Researcher: The target is an AbrB/MazE/SpoVT family DNA-binding domain-containing protein from Amycolatopsis. Its site is mostly helical, bordered by a strand and loops.

Target sequence: MTKVTPDDLRVLLRSGEGSKLMLEAGQIILVQPEQAADHQGALTVASREDLRERLGSDEPDERTLQEQAEILSTEITNLGA

Starting antibody Fv: VH: QVQLVQSGAEVKKPGSSVKVSCKASGGSIRDYQISWVRQAPGQGLEWMGWIIAFNGNTNYAQKFQGRVIITADESSNTAYMELNSLKSEDTAVYYCAKRPLPGLGNSGGNTNIGLDIWGQGTMVTVSS VL: DIVLTQTPLSLPVSLGDQASISCRSSQSLLNSEGNNRLHWYLQKPGQSPKLLIYKASNRASGVPDRFSGSGSGTDFTLKISRVEAEDLGVYFCSQNLLGPPITFGAGTKLELK

The predicted pose of the binder on its target:
Amino acid sequence: MTKVTPDDLRVLLRSGEGSKLMLEAGQIILVQPEQAADHQGALTVASREDLRERLGSDEPDERTLQEQAEILSTEITNLGA
Amino acid sequence: QVQLVQSGAEVKKPGSSVKVSCKASGGSIRDYQISWVRQAPGQGLEWMGWIIAFNGNTNYAQKFQGRVIITADESSNTAYMELNSLKSEDTAVYYCAKRPLPGLGNSGGNTNIGLDIWGQGTMVTVSS
Amino acid sequence: DIVLTQTPLSLPVSLGDQASISCRSSQSLLNSEGNNRLHWYLQKPGQSPKLLIYKASNRASGVPDRFSGSGSGTDFTLKISRVEAEDLGVYFCSQNLLGPPITFGAGTKLELK
Repeated sequence: MTKVTPDDLRVLLRSGEGSKLMLEAGQIILVQPEQAADHQGALTVASREDLRERLGSDEPDERTLQEQAEILSTEITNLGA
Repeated sequence: QVQLVQSGAEVKKPGSSVKVSCKASGGSIRDYQISWVRQAPGQGLEWMGWIIAFNGNTNYAQKFQGRVIITADESSNTAYMELNSLKSEDTAVYYCAKRPLPGLGNSGGNTNIGLDIWGQGTMVTVSS
Repeated sequence: DIVLTQTPLSLPVSLGDQASISCRSSQSLLNSEGNNRLHWYLQKPGQSPKLLIYKASNRASGVPDRFSGSGSGTDFTLKISRVEAEDLGVYFCSQNLLGPPITFGAGTKLELK
């Protein structure tokens, strides 16, 4: 099943402003703002801005990333239902 | 409804420290960013720093870096602000104030609403 | 640091007047999500500040509709359509655009003539 990983969140935090992790065709993808028109059917999993503000850091610890990834993976399962 | 209740007024000597508490009720501090803001008599508002209680991350205004320590205790639902090496210029009312942390996904940004609940304030007087 | 400049610093009014307060930012407060990270607070005499308007134009819970906020980017306005006695006090604008610090304007004192 599709899962969000701590590495997905690290990649998002290191990405450009406005970047999002999205769910498209059962896959987690990183979408830059300039690519948004190409992914109109995709569902937003997490925005970079919201993740940064929630965590208060661009370099959160592993436990924090693991917890957030588990929460998001659960939410993806519920959306797929 | 959420309330923030702060500890009582304090009178301190220069060079000492003060620790002000901010207890939340009606919600869990785990869900908040807690800021500390002070107001000297007759003056405006000055942001000192914040903590994100669930992970302990803090950010401090440069002016207070090295003198301020903000902490949170989830078990008592209480945030604390400690200001060290007090000077007479530190005489002020100290407020805690919270905002909700954003969720993730499509609804995340809707919770970014500024400092929506403030404590009653704690007067700290620094005099010889 | 983002500087917020409020004008006027003092605004004498009669009850029933319309009041208008300006907040200008040293840089745009519009974030990548399209939200202006500018908020207004009212501090009544002897009280803590209370949130009045968030994200430039949204009234906080319990705030009467005679209060309205407008503006975008660097220029923001708070209006009170009919001033009541309970509206007297000091109005602050504040920004929380990205990261620290949070900053405040110097305040505008709304007071009776």

Modeller: Every structure and binding effect here is computed, not measured. Binder residues carry HC or LC for heavy or light chain; all others are the target's. Numbering is sequential along each chain.

Researcher: The first trial is HC G108R, at a CDR-H3 glycine that grazes Asp50. What happens?

Modeller: It ranks about the same as the start, which remains the running best. The arginine sits near the similarly charged Lys20, at no evident cost.

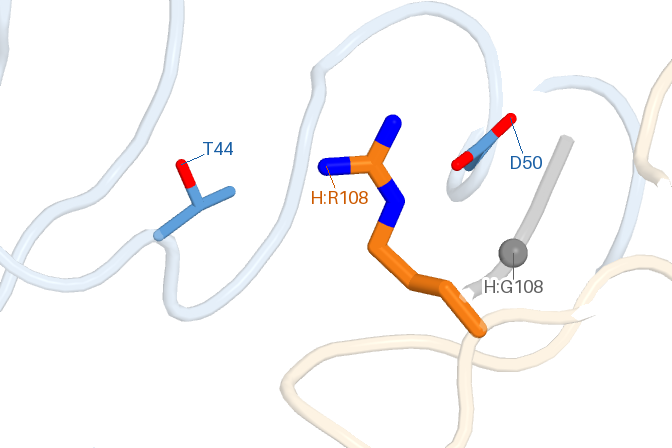
HC G108R near Thr44 and Asp50, with the old residue gray, the new orange and the target's blue. Only one of the repeated predictions is pictured each time, with dashes for its possible hydrogen bonds; the text goes by what most predictions agree on, which may be fewer bonds.

Researcher: And HC N57A, where the CDR-H2 asparagine hydrogen-bonds to the Leu55 backbone?

Modeller: It ranks better and becomes the running best. Alanine rests against Gly56, suggesting that a small nonpolar group suits this loop.

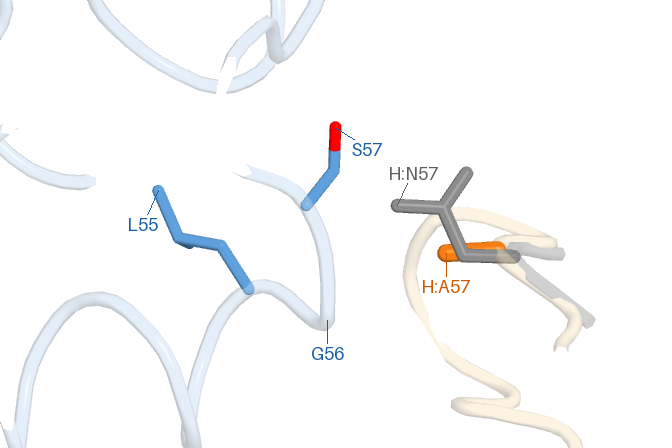
HC N57A beside Leu55, Gly56 and Ser57.

Researcher: What about LC R37Y? That CDR-L1 arginine forms a salt bridge with Glu53.

Modeller: It is expected to hurt and is dropped. Tyrosine finds no lasting contact, and LC Glu33 loses its hydrogen bond to Ser47. Glu53 probably prefers a positive partner.

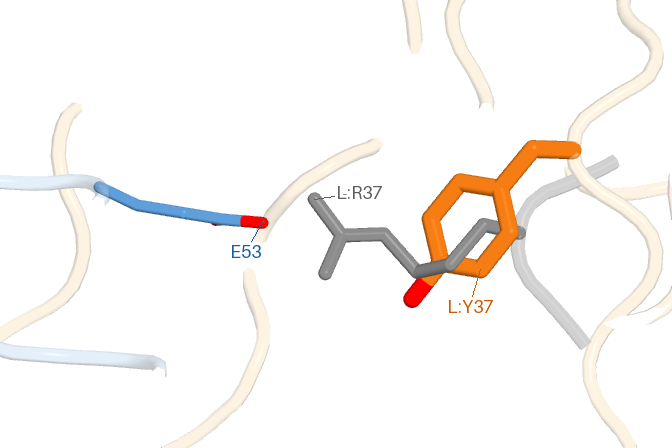
LC R37Y beside Glu53.

Researcher: Suppose HC N55L, LC S32W and LC E33G come together. The asparagine bonds to the Leu55 backbone, the serine touches Glu17, and the glutamate bonds to Ser47.

Modeller: That ranks far worse and is discarded. No reliable pose emerges, so contacts cannot identify the responsible mutation.

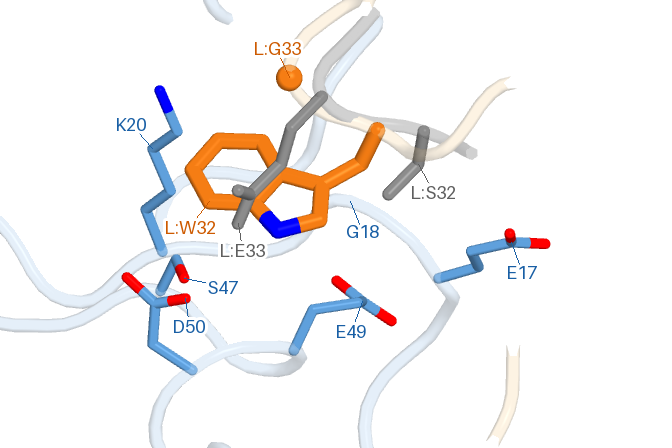
LC S32W and E33G laid onto the earlier pose, near Glu17, Ser47 and Asp50.

Researcher: How about HC F54H with HC P102H? Both original residues touch Arg54; the proline also bonds to it through its backbone and contacts Asp50 and Glu53.

Modeller: The pair is computed to be very unfavorable and is dropped. Its placement is uncertain, though polar histidines may poorly replace nonpolar rings.

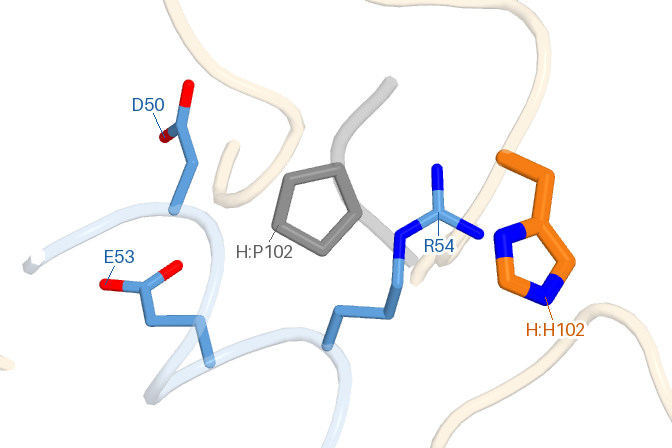
HC P102H laid onto the earlier pose, near Asp50, Glu53 and Arg54.

Researcher: And HC F54W and P102F at those positions, plus HC G103V, whose glycine brushes Asp50?

Modeller: This ranks far worse, without a dependable pose, and is set aside. Both trials remove the proline, which may shape CDR-H3, but both also replace HC Phe54.

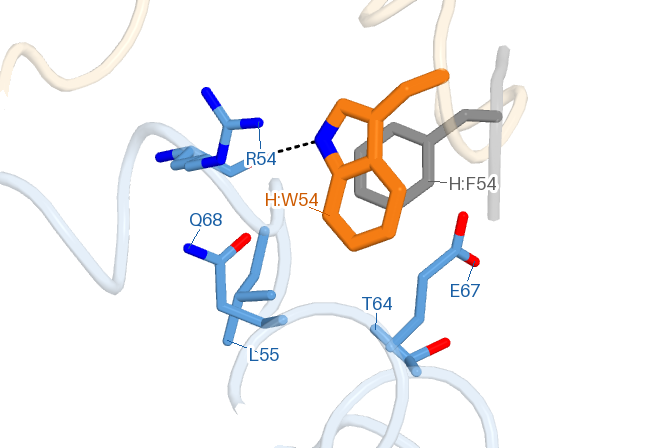
HC F54W among Arg54, Leu55, Thr64 and Gln68.

Researcher: Next is HC G105I with LC P100T. The glycine shares a backbone hydrogen bond with Val45; the CDR-L3 proline has no stable target contact.

Modeller: The modelled interaction gets stronger, and both carry forward. Isoleucine keeps that bond and nestles against Val45, Leu72 and Glu75, while threonine stays uninvolved. HC Ser107 gains a hydrogen bond to Asp50, and LC Asn31 and LC Arg37 engage Glu49. Filling a partly hydrophobic patch plausibly helps, though neither mutation is tested alone.

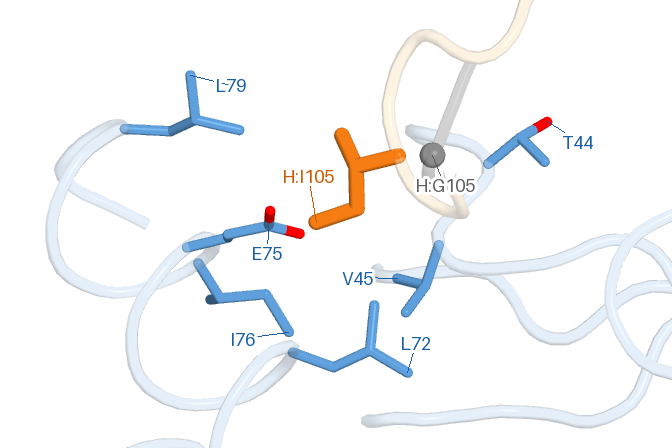
HC G105I among Val45, Leu72, Glu75 and Leu79.

Researcher: What of HC I52T with LC N31E? The CDR-H2 isoleucine skims Glu53 through Gly56, and the CDR-L1 asparagine hydrogen-bonds to Glu49.

Modeller: They are expected to reduce affinity and are not kept. Threonine meets Leu55, but the new glutamate disengages, perhaps repelled by Glu49, and LC Glu33 loses its Ser47 bond.

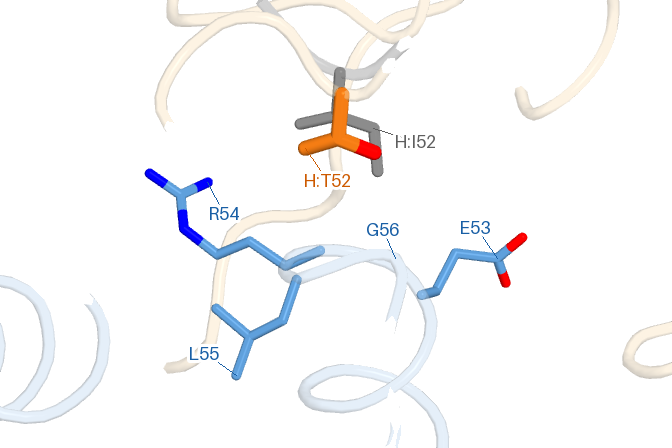
HC I52T beside Glu53, Arg54, Leu55 and Gly56.

Researcher: HC Leu101 in CDR-H3 leans on Arg54. What does HC L101R do?

Modeller: It ranks far worse, so leucine stays. There is no trustworthy pose, but repulsion between two arginines is a reasonable guess.

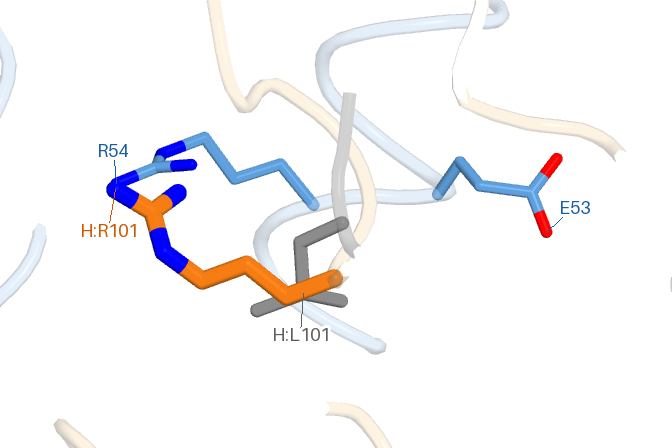
HC L101R laid onto the earlier pose, near Glu53 and Arg54.

Researcher: Consider HC G103R, HC I105D and LC S32K. The glycine grazes Asp50 and Arg54, the isoleucine contacts Val45, Leu72 and Glu75, and the serine touches Glu17.

Modeller: The modelled interaction gets much weaker, and none is retained. Arginine makes only glancing contact and lysine still meets Glu17. Aspartate loses the packing and backbone bond and sits near the negative Glu75, a likely but unisolated cause.

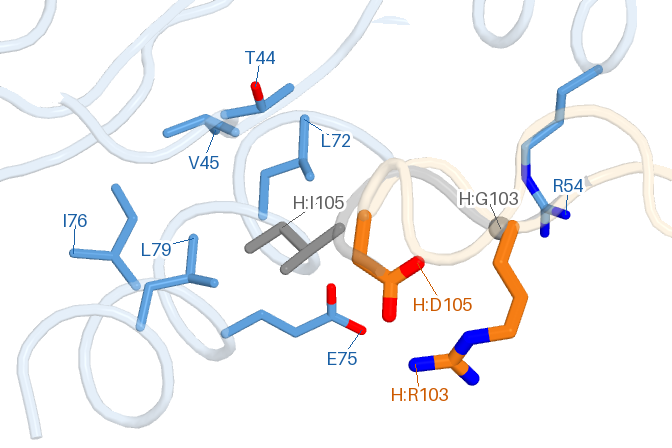
HC I105D and G103R near Val45, Arg54, Leu72 and Glu75.

Researcher: And HC I113L with LC E33K? The CDR-H3 isoleucine has no regular partner; the glutamate bonds to Ser47, close to acidic Glu49 and Asp50.

Modeller: The ranking is essentially unchanged, so the running best stands. Leucine remains unengaged. Lysine forms a salt bridge with Asp50, but LC Arg37 loses its bridge to Glu49, possibly cancelling the gain.

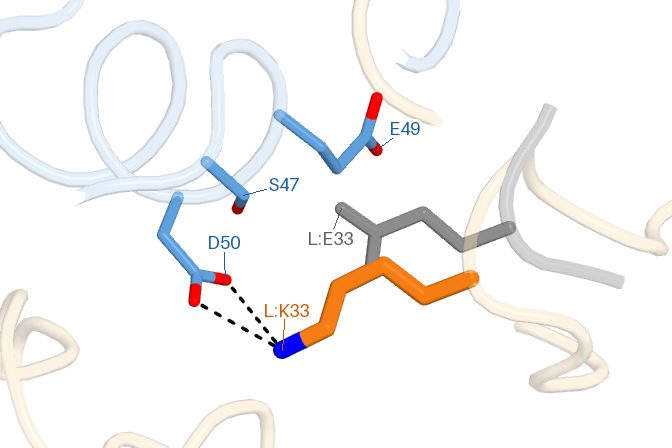
LC E33K beside Ser47, Glu49 and Asp50.

Researcher: HC Gly108 now has no consistent target contact. What about HC G108H?

Modeller: It is computed to be about neutral and is not adopted. Histidine finds no partner either; with the arginine result, this suggests a tolerant, peripheral position.

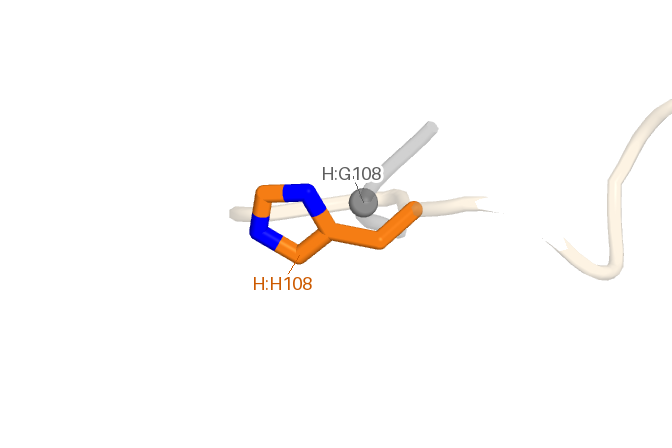
HC G108H, with no target residue near enough to draw.

Researcher: How do HC L104M and LC L98D fare? The HC leucine contacts Ala46, Asp50, Leu51, Arg54 and Leu72; the LC leucine lies against Glu49, Arg52 and Glu53.

Modeller: They are expected to hurt greatly, so both leucines stay. The pose is unresolved. Aspartate might repel the glutamates, or methionine might fit poorly.

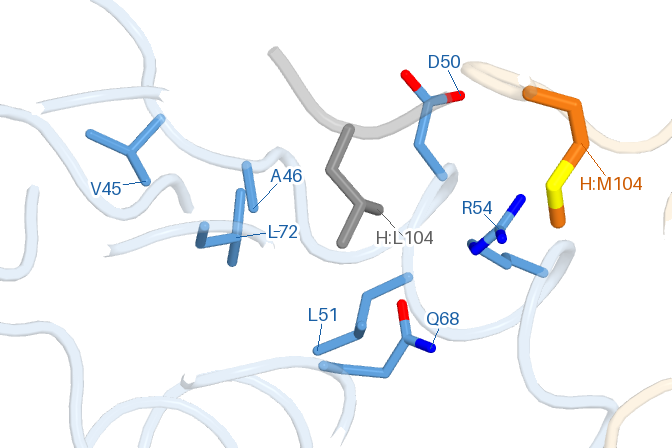
HC L104M laid onto the earlier pose, near Ala46, Leu51, Arg54 and Leu72.

Researcher: What if HC R99K joins HC I113L and LC E33K? The CDR-H3 arginine lies against Glu53 and forms a salt bridge with it.

Modeller: This is computed to be favorable and becomes the running best. HC Lys99 keeps the bridge, HC Leu113 now touches Glu53, and LC Lys33 pairs with Asp50, although HC Pro102 loses some packing. The other two mutations were neutral together, so HC R99K makes the difference in this background, perhaps by leaving room for leucine.

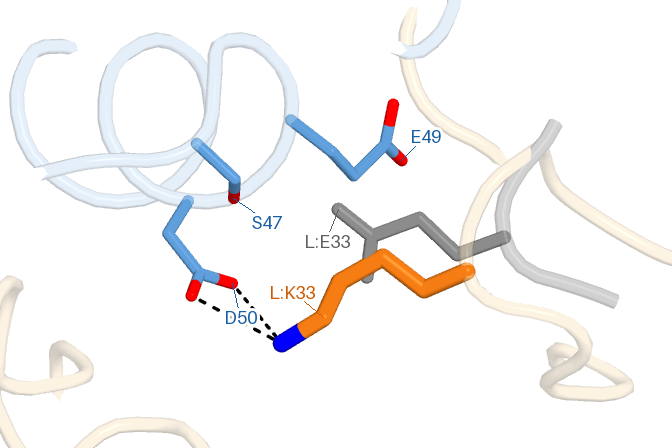
LC E33K in the triple mutant, near Ser47, Glu49 and Asp50.

Researcher: And HC N55I? The asparagine bonds to the Leu55 backbone and now touches Thr64.

Modeller: It ranks worse and is left out. Isoleucine contacts Leu55 and Thr64, and its backbone bonds to Arg63, but these apparently cannot replace the amide's hydrogen bond.

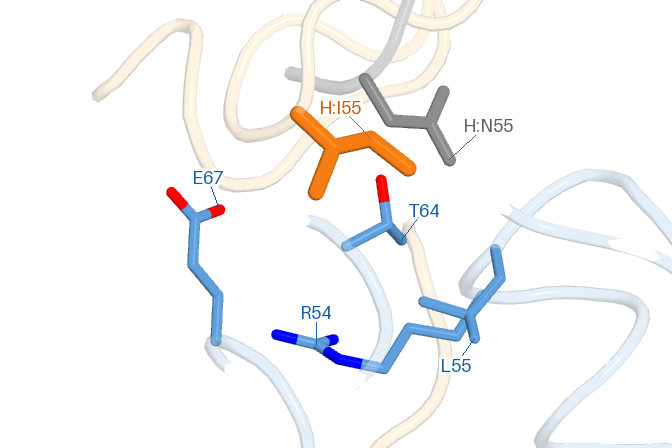
HC N55I near Arg54, Leu55, Thr64 and Glu67.

Researcher: HC Ser107 hydrogen-bonds to Asp50. What follows from HC S107R?

Modeller: Predicted affinity holds about level, and serine stays. Arginine only brushes Glu75, and some packing on Ala46 and Glu53 disappears. The contacts don't explain why this costs so little.

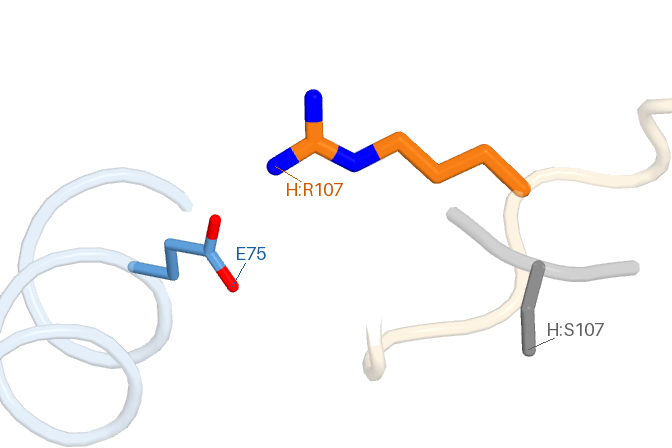
HC S107R near Glu75, with the old binder laid onto the new pose.

Researcher: What about LC N31A, where the asparagine touches and hydrogen-bonds to Glu49?

Modeller: The modelled interaction gets weaker, so asparagine remains. Alanine scarcely reaches Glu49, and new bonds to it from LC Ser32 and LC Lys33 seem not to compensate. A neutral hydrogen-bond donor appears preferable, consistent with the glutamate trial.

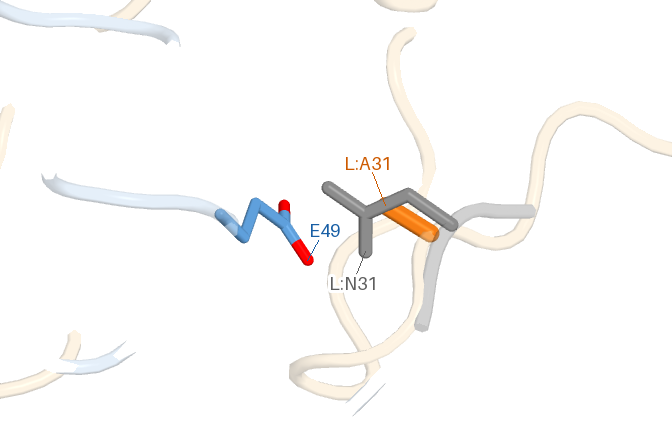
LC N31A beside Glu49.

Researcher: Which design is best overall?

Modeller: The one carrying HC N57A, R99K, G105I and I113L with LC E33K and P100T. It ranks far better than the start, with a confidently predicted interface.

Final sequence: VH: QVQLVQSGAEVKKPGSSVKVSCKASGGSIRDYQISWVRQAPGQGLEWMGWIIAFNGATNYAQKFQGRVIITADESSNTAYMELNSLKSEDTAVYYCAKKPLPGLINSGGNTNLGLDIWGQGTMVTVSS VL: DIVLTQTPLSLPVSLGDQASISCRSSQSLLNSKGNNRLHWYLQKPGQSPKLLIYKASNRASGVPDRFSGSGSGTDFTLKISRVEAEDLGVYFCSQNLLGTPITFGAGTKLELK

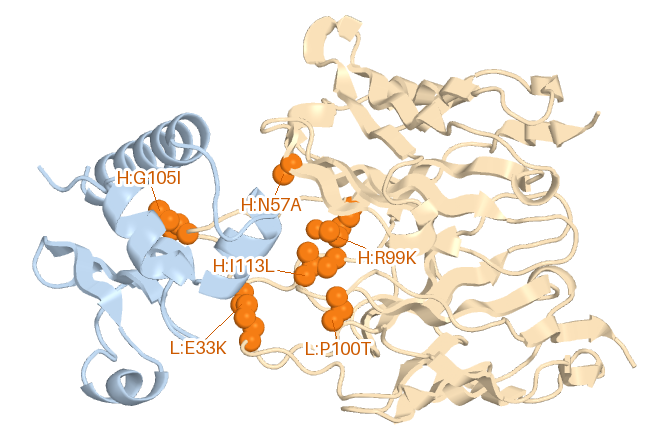
The final complex, with the target pale blue, the binder pale orange and the changed side chains as orange spheres.

Researcher: So what does this target want from a binder?

Modeller: The predictions favor a nonpolar CDR-H3 core: HC Leu101 and Pro102 along the helix, HC Leu104 against the target's Leu51 and Leu72, and HC Ile105 covering Val45 while keeping its backbone bond. Much of that evidence comes from combined mutations.

Around the acidic Glu49, Asp50 and Glu53, they favor positive or hydrogen-bonding partners: HC Lys99, LC Arg37, LC Asn31 and, in combination, LC Lys33. In CDR-H2, they favor an amide at HC 55 and alanine at HC 57, with HC Phe54 retained.

They argue against arginine at HC 101, removing the polar contacts of HC Asn55, LC Asn31 or LC Arg37 and, more tentatively, adding acids near the target's glutamates. Larger side chains at HC 107 and 108 bring no predicted gain.